Substitutions in an antibody Fv against a DUF3168 domain-containing protein

A phenylalanine on a strand of the target, a DUF3168 domain-containing protein from Betaproteobacteria, marked one side of the binding site. On the other side lay an alanine-rich helix and the loop leading into it. All structures and outcomes here were computed, not measured.

Target sequence: MIQQDLFAALAGVAGGRVYPNVAPNNVQKPYVVYARVSSAPENTLADGAPIENTRLQVDCFDITYAAAVALAETVKAAMKSSAITHVLLLEQDQFEPEALLHRVILDFSIWN

Starting Fv: VH: QVQLVQSGAELKKPGASVKLSCKASGYNFTDDVSSWVKQATGQGLEWIGEIVFTNGLAYYNEKFKGRATLTADKSTSTAYMELRSLRSEDSAVYFCARLDYEEAKYIWGTGTTVTVSS VL: DIQMTQSPSSLSASVGDRVTITCKASDHIERFLAWYQQKPGQAPRLLISGATRLQTGVPSRFSGSGTGKDYTLTISSLQPEDFATYYCQQLMKPPYTFGGGTKVEIK

Predicted structure:
Amino acid sequence: MIQQDLFAALAGVAGGRVYPNVAPNNVQKPYVVYARVSSAPENTLADGAPIENTRLQVDCFDITYAAAVALAETVKAAMKSSAITHVLLLEQDQFEPEALLHRVILDFSIWN
Amino acid sequence: QVQLVQSGAELKKPGASVKLSCKASGYNFTDDVSSWVKQATGQGLEWIGEIVFTNGLAYYNEKFKGRATLTADKSTSTAYMELRSLRSEDSAVYFCARLDYEEAKYIWGTGTTVTVSS
Amino acid sequence: DIQMTQSPSSLSASVGDRVTITCKASDHIERFLAWYQQKPGQAPRLLISGATRLQTGVPSRFSGSGTGKDYTLTISSLQPEDFATYYCQQLMKPPYTFGGGTKVEIK
């Protein structure tokens, strides 16, 4: 269950403020939002057993740029220490002007 | 109420090092961020760098990179700035500022005066 | 690095005057800007965050405006306690540069 595994892997990040798809209004900072962007089956095993490739976006939000980058590093460390087979495809700095938040986007490719 | 206590005034000779401290009390700072700012007498404010307590990640103004080192001790809620190879132009007041997440603003210390005499 | 050009560098004004101070960034900072007041021998005091957000305990005669690269601090009716030096600081990306300051002096 990839969604349960992701939640468990990230559960300690940002003081537990980790949300699927959308964060609550007026959420305390820092926080993390994750979403499945796409999922595609791949049958790469000789016995035909299905393997699914999932594209996961993890958004790291904080008040300062340095703190948002630090949160992204914590997420990357949490993914590394998990049992989830993954590769980081993209790390991108962004911002949310209306919320005055810095945002670091992590794009993972995950296999289950 | 958050209070910042900066270390006392320092008198140094050129070529020496100084390590300044900035201790926060009155609240838990597990997600804390500390900035450091220089102000020479009669001059403006110059940002030195910032450290994030959670993992020790630090950013530096290029003018100070290689001479300044920022560190943090989460257990004592204390930020440190070490400045090496001191010059006369390093004579200044050095402020620390800590991010207060409840107020979404920096709280400033009262500053530490460093005098570098030739 | 994002340079902050603050003007004027100094001004003389009387109590009751309307004062405007400007900061121009060399790149877009999208309201990641703070305004500070500093009196001699003191630490800077935050007045406005996010270009427009007045801080708790700051009098309503202070206001901030601007977007993109161009920002303004306004004091609608100058009071005796407002004679100080004012700084902007961009918080978009490191290094978090300050403007050169504006000294507001009594006329």

Numbering ran sequentially along each chain rather than by an antibody scheme. Binder residues are marked VH or VL, and unmarked residues belong to the target. At the start, VH covered the helix and the loop residues Ile63 and Thr64, while VL mostly covered Phe95 and Leu100 to His102.

Trial 1 made VH V33F + VL G50N. VH Val33, in CDR-H1, had grazed Thr64 and Ala67, and VL Gly50, in CDR-L2, had grazed Leu100. The model suggested lower affinity, and the starting design remained the running best. The variant could not be placed reliably. Both side chains had grown, so crowding at either spot was plausible.

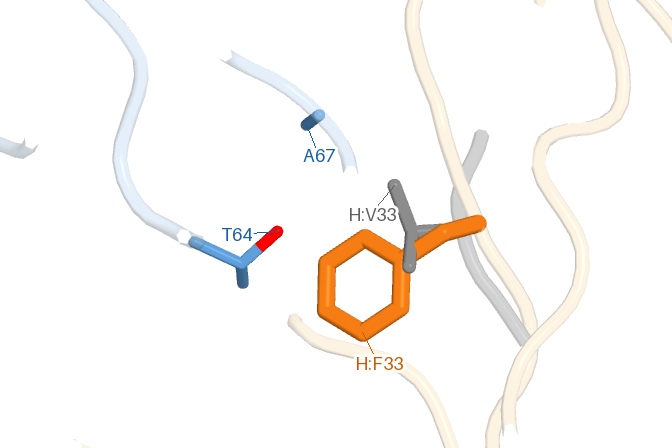
VH V33F is overlaid on the earlier pose by Thr64 and Ala67, with the old side chain gray, the new one orange and target residues blue. In every panel, a dashed line is a polar contact in that particular model; a bond that most other predictions lack is treated as absent in the text.

Trial 2 made VL E30Y in CDR-L1, where the glutamate had rested against Phe95. The predicted binding outlook was positive, and this became the running best. The tyrosine also lay against Phe95, although VH Glu50 lost its packing with Ala66 and VH Tyr59 with Val69. An aromatic ring probably suited this nonpolar surface better than a carboxylate, which is costly to shield from water.

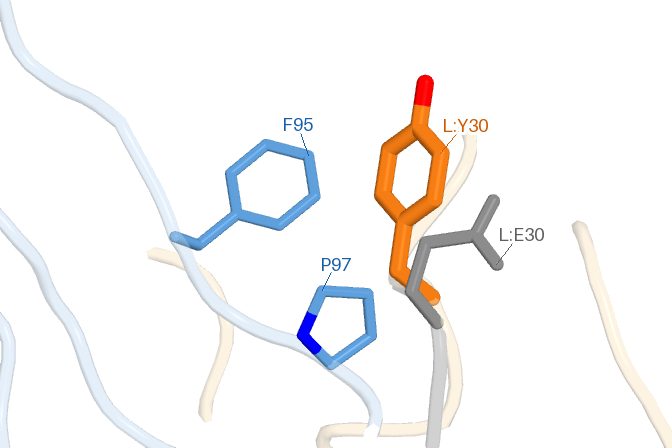
VL E30Y is shown with Phe95 and Pro97.

Trial 3 made VH D31P+N55Q+L57R. VH Asp31 had formed a salt bridge with Arg17 and touched Pro30. In CDR-H2, VH Asn55 had met Ala70, and VH Leu57 had covered Val69 and Ala70. The computed binding call was a loss, and the set was dropped. No dependable pose emerged. Removing the salt bridge or putting a charge over the nonpolar helix face could each have been responsible.

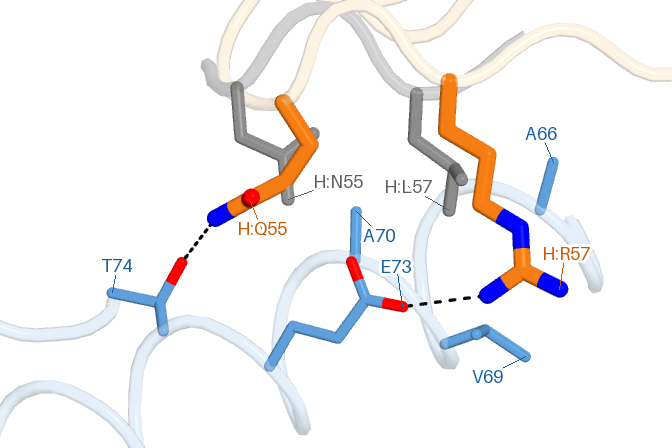
VH N55Q+L57R is shown with Val69, Ala70 and nearby helix residues.

Trial 4 made VH T54S + VL Y30F+M92V. VH Thr54 had brushed Ala70, while VL Tyr30 and VL Met92, in CDR-L3, had both pressed on Phe95. Following these substitutions, the binder was predicted to bind much less tightly, and they were discarded. Its placement was uncertain. The short, branched valine may have failed to reach Phe95, but the two lost hydroxyls could not be ruled out.

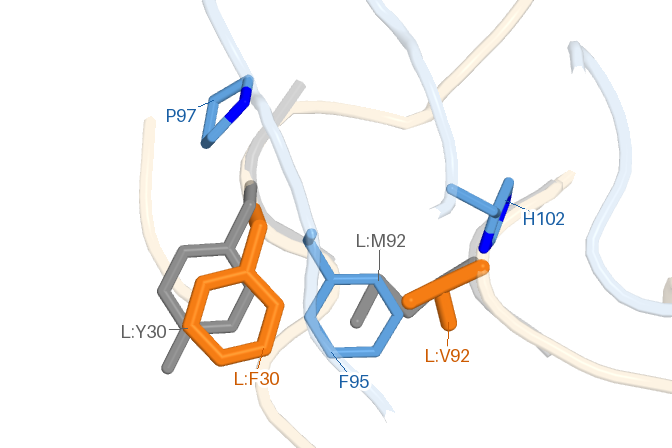
VL Y30F+M92V is shown with Phe95, Pro97 and His102.

Trial 5 made VL G50E+P94N. VL Gly50 had lain at the edge of Leu100, and VL Pro94, in CDR-L3, against Tyr65. The pair amounted to a large downgrade in modelled binding and was not kept. The complex was too uncertain to read contacts from. Both substitutions put polar groups beside hydrophobic target side chains, a likely mismatch.

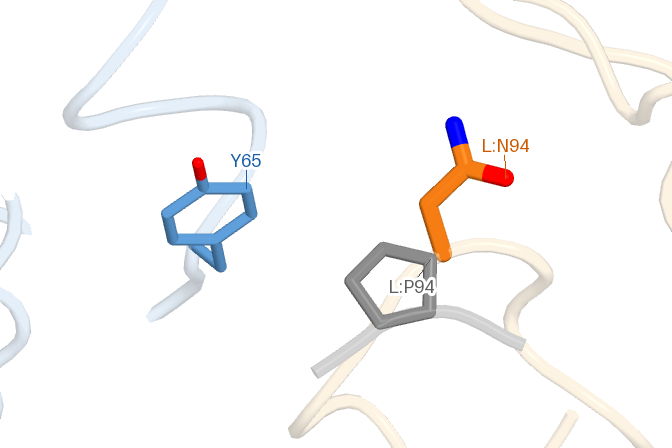
VL P94N is shown with Tyr65.

Trial 6 made VH Y59D + VL Y30R. VH Tyr59 had covered Tyr65 and Ala66, and VL Tyr30 had covered Phe95. This binder was expected to bind far less avidly than the running best, which stood. No trustworthy arrangement was found. Each half of the interface had traded a ring for a charge, and either exchange might have spoiled the packing.

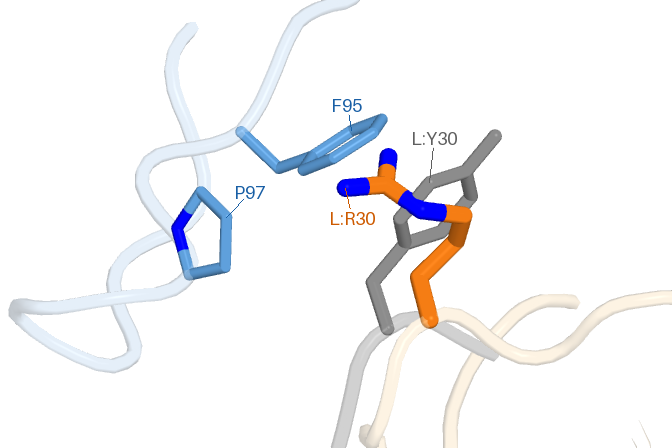
VL Y30R is overlaid on the earlier pose by Phe95 and Pro97.

Trial 7 made VH G56D in CDR-H2, where the glycine had no lasting contact with the target. The model left affinity about where it was, and the running best was unchanged. The aspartate made no lasting contact either, so its charge presumably stayed in solvent.

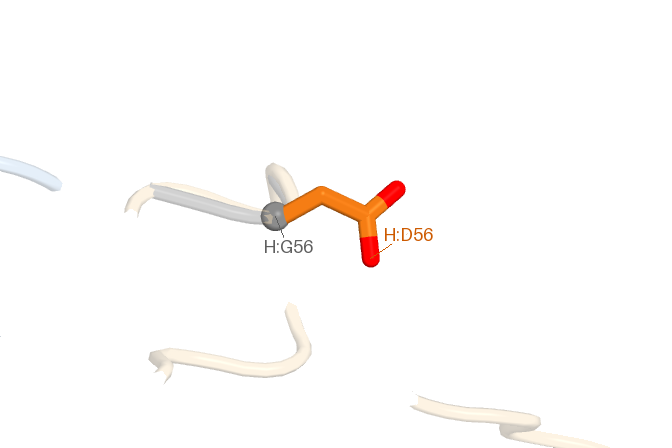
VH G56D is shown with no target residue near enough to draw.

Trial 8 made VH Y106T in CDR-H3, where the tyrosine had leaned on Thr64. The predicted outlook for binding was strongly negative, and the tyrosine stayed. The variant had no reliable pose. Threonine was probably too short to replace the ring, whether in reaching Thr64 or in supporting its own loop.

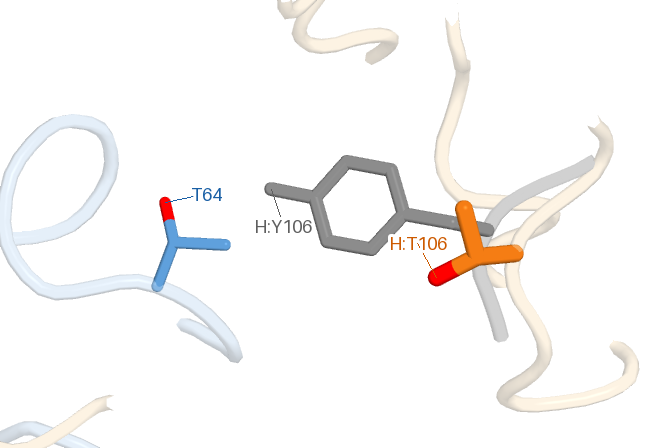
VH Y106T is overlaid on the earlier pose by Thr64.

Trial 9 made VH L57F+Y106W + VL R31L. VH Leu57 had touched Val69 and Ala70, VH Tyr106 had touched Thr64, and VL Arg31 had skimmed Leu100. The computed binding call was essentially no change, so the set was left behind. Each new side chain met the same partners, while VH Asn55 lost its packing with Ala70. The larger rings seemed to fit without adding much.

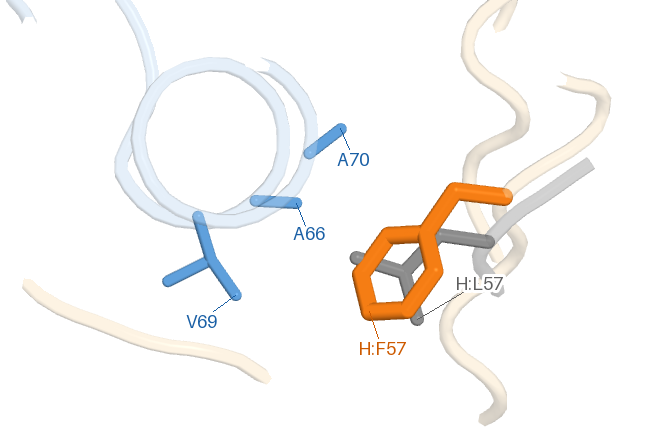
VH L57F is shown with Ala66, Val69 and Ala70.

Trial 10 made VL Y96L in CDR-L3, where the tyrosine had hydrogen-bonded to the backbone of Tyr65. With this substitution the binder was predicted to bind more tightly, and it became the running best. The leucine had no persistent target contact. VL Lys93 came to rest on Tyr65, and VH Glu50 lost a hydrogen bond to Thr64. These contacts did not readily explain the gain, though a smaller side chain may have let the loop settle.

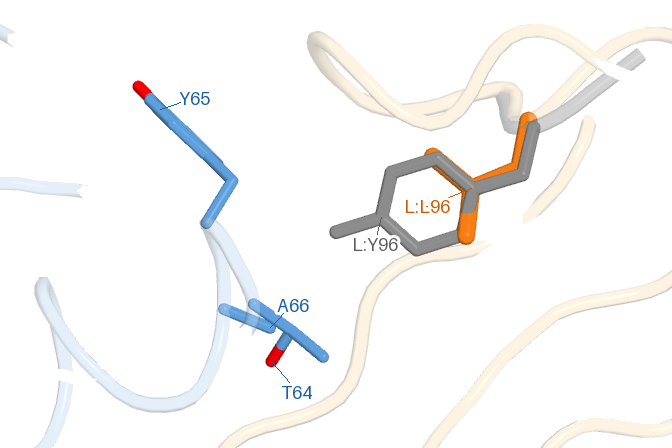
VL Y96L is shown with Thr64, Tyr65 and Ala66.

Trial 11 made VH L57F alone, replacing the leucine over Val69 and Ala70. It was a roughly neutral substitution for modelled binding and was not adopted. Phenylalanine covered the same two residues. VH Glu50 regained its bond to Thr64, while VH Asn55, VH Tyr106 and VL Lys93 lost their packing. This helix face apparently accepted either hydrophobic shape.

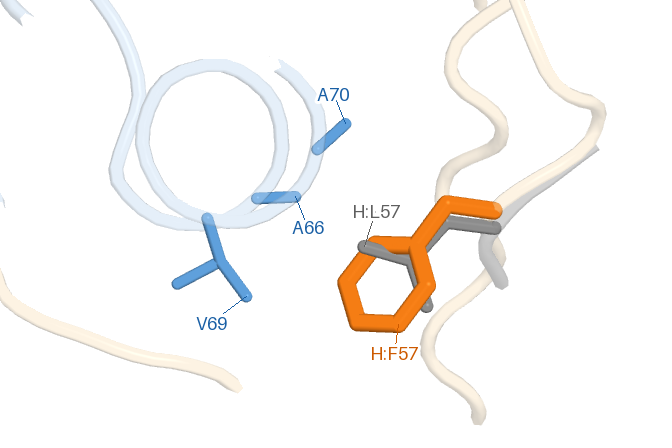
VH L57F is shown with Ala66, Val69 and Ala70.

Trial 12 made VL R31P+G50I. VL Arg31 had lightly touched Pro97, Glu98 and Leu100, and VL Gly50 had just reached Leu100. The variant was expected to bind much less avidly than the running best and was set aside. Its pose was unresolved. Proline may have distorted CDR-L1. Polar, charged and hydrophobic replacements of VL Gly50 had now all accompanied losses, hinting at a lack of room, although none was tested alone.

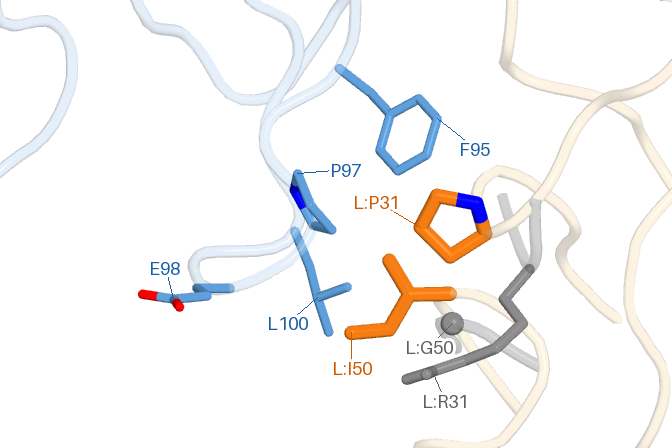
VL R31P+G50I is shown with Phe95, Pro97, Glu98 and Leu100.

Trial 13 made VL P94N alone, replacing the proline that lay against Tyr65. The model suggested far lower affinity, and the proline was retained. No credible pose was obtained. This substitution could therefore have sufficed for the loss in trial 5. Proline likely both stiffened CDR-L3 and offered a nonpolar ring to Tyr65, and asparagine would do neither.

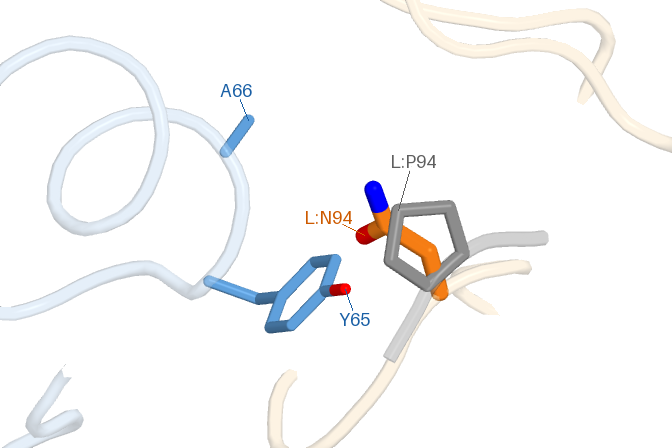
VL P94N is shown with Tyr65 and Ala66.

Trial 14 made VL Y30A+F32Y. VL Tyr30 had spanned Phe95 and Pro97, and VL Phe32 had nestled among Phe95, Leu100, Leu101 and His102. The predicted binding outlook was sharply negative, and neither substitution was kept. The binder's position was poorly defined. Alanine removed a broad contact surface and tyrosine added a hydroxyl in close quarters, so either could have hurt.

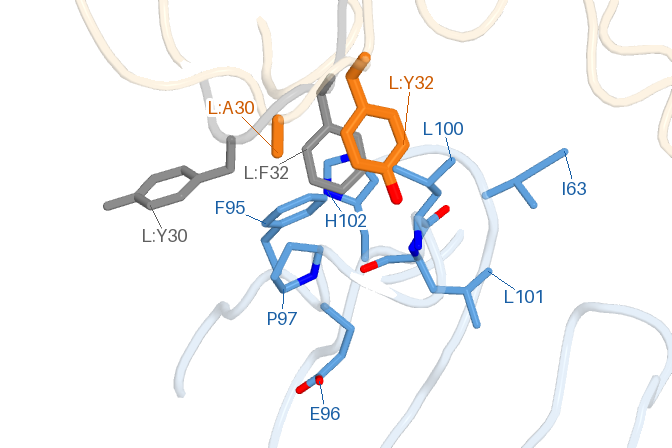
VL Y30A+F32Y is shown with Phe95, Pro97, Leu100, Leu101 and His102.

Trial 15 made VH Y59L + VL M92L. VH Tyr59 had lain over Tyr65 and Ala66, and VL Met92 against Phe95. The computed binding call was a gain, and the pair entered the running best. Both leucines kept those partners, and VH Glu50 again bonded to Thr64. VL Arg53 lost its contacts with Glu98 and Leu100, and VL Lys93 left Tyr65. Compact nonpolar side chains may have fitted more snugly, but neither leucine could be credited separately.

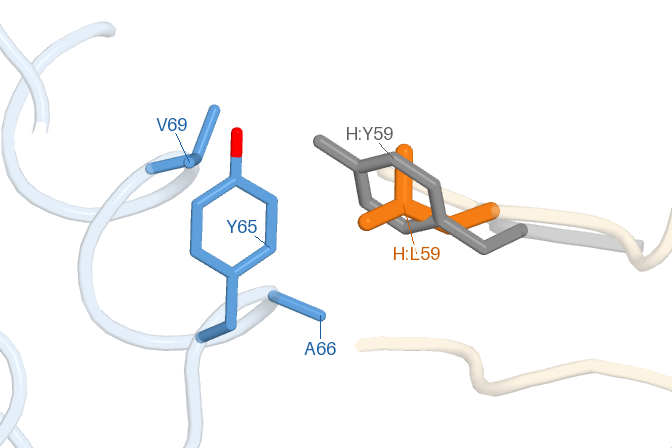
VH Y59L is shown with Tyr65, Ala66 and Val69.

Trial 16 made VH T54I+G56D+Y106W. VH Thr54 had only brushed Ala70, VH Gly56 had made no regular contact, and VH Tyr106 had met Thr64. Following these substitutions, tighter binding was predicted, and all three were carried forward. The isoleucine reached Thr74, farther along the helix, while the aspartate stayed clear and the tryptophan kept Thr64. Since the latter two had appeared in neutral trials, the isoleucine was the likeliest contributor, though it was never isolated.

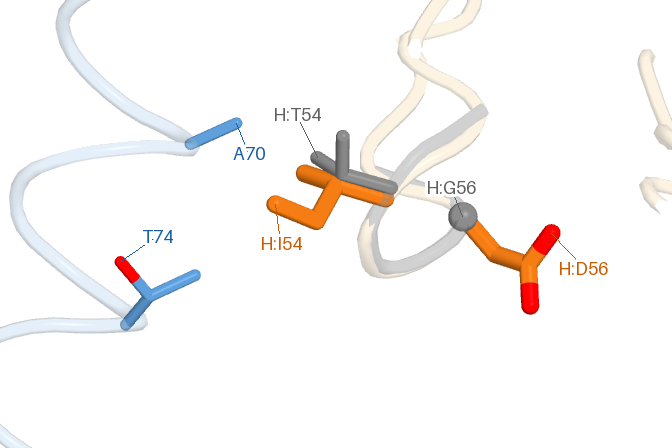
VH T54I+G56D is shown with Ala70 and Thr74.

Trial 17 made VH L99I + VL L91N+L92R. VH Leu99 had touched Ile63, the backbone of VL Leu91 had hydrogen-bonded to His102, and VL Leu92 had rested on Phe95. The set was a downgrade to modelled binding and was dropped. The isoleucine still met Ile63 and the backbone bond survived, but the arginine only skimmed Phe95 and His102. Thinner cover of Phe95 was a plausible cause, though the other substitutions may have contributed.

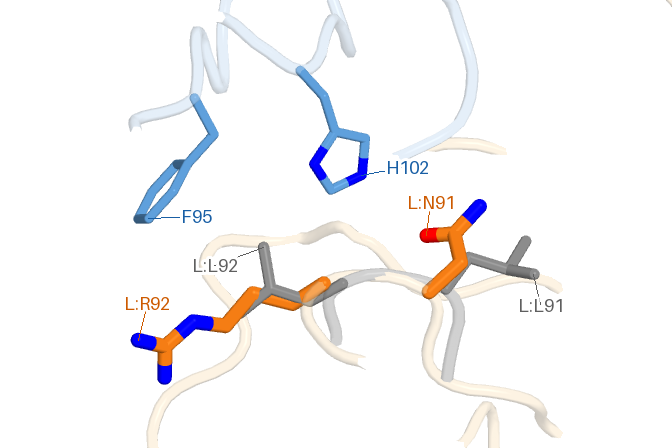
VL L91N+L92R is shown with Phe95 and His102.

The best design overall came from trial 16 and carried VH T54I+G56D+Y59L+Y106W and VL E30Y+M92L+Y96L. It was predicted to bind far better than the start, with a confidently modelled interface.

Final Fv: VH: QVQLVQSGAELKKPGASVKLSCKASGYNFTDDVSSWVKQATGQGLEWIGEIVFINDLALYNEKFKGRATLTADKSTSTAYMELRSLRSEDSAVYFCARLDYEEAKWIWGTGTTVTVSS VL: DIQMTQSPSSLSASVGDRVTITCKASDHIYRFLAWYQQKPGQAPRLLISGATRLQTGVPSRFSGSGTGKDYTLTISSLQPEDFATYYCQQLLKPPLTFGGGTKVEIK

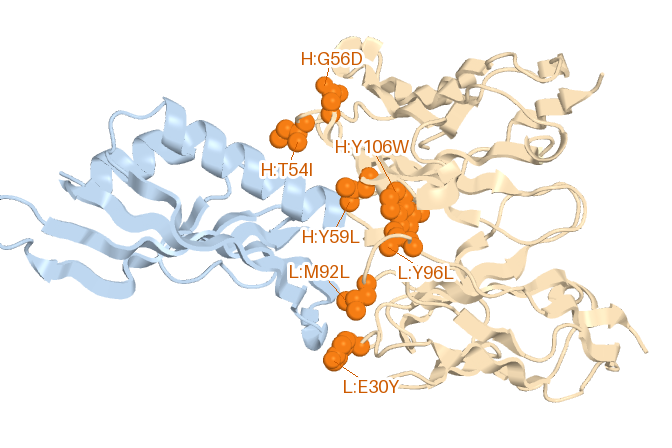
The whole final complex is shown with the target pale blue, the binder pale orange and side chains that differ from the start as orange spheres.

The predictions favored nonpolar cover on both sides of the site. Around Phe95, that meant tyrosine at VL position 30, phenylalanine at VL 32 and leucine at VL 92. Along the helix, it meant proline at VL 94 against Tyr65 and hydrophobic side chains at VH 52, 54, 57 and 59, reaching as far as Thr74. Thr64 called for a large aromatic at VH 106, and leucine was preferred to tyrosine at VL 96. VH Leu99 and VH Tyr101 covered Ile63, although the tyrosine was never varied. Hydrogen bonds ran from VH Tyr101 to Asp62, VH Glu50 to Thr64, VH Asn55 to the Ala70 backbone and the VL Leu91 backbone to His102.

The clearest things to avoid were shrinking VH 106 to threonine and exchanging VL Pro94 for asparagine. On evidence from combined substitutions only, the predictions also disfavored enlarging VH Val33 or VL Gly50 and placing charges against Phe95 or the nonpolar helix face.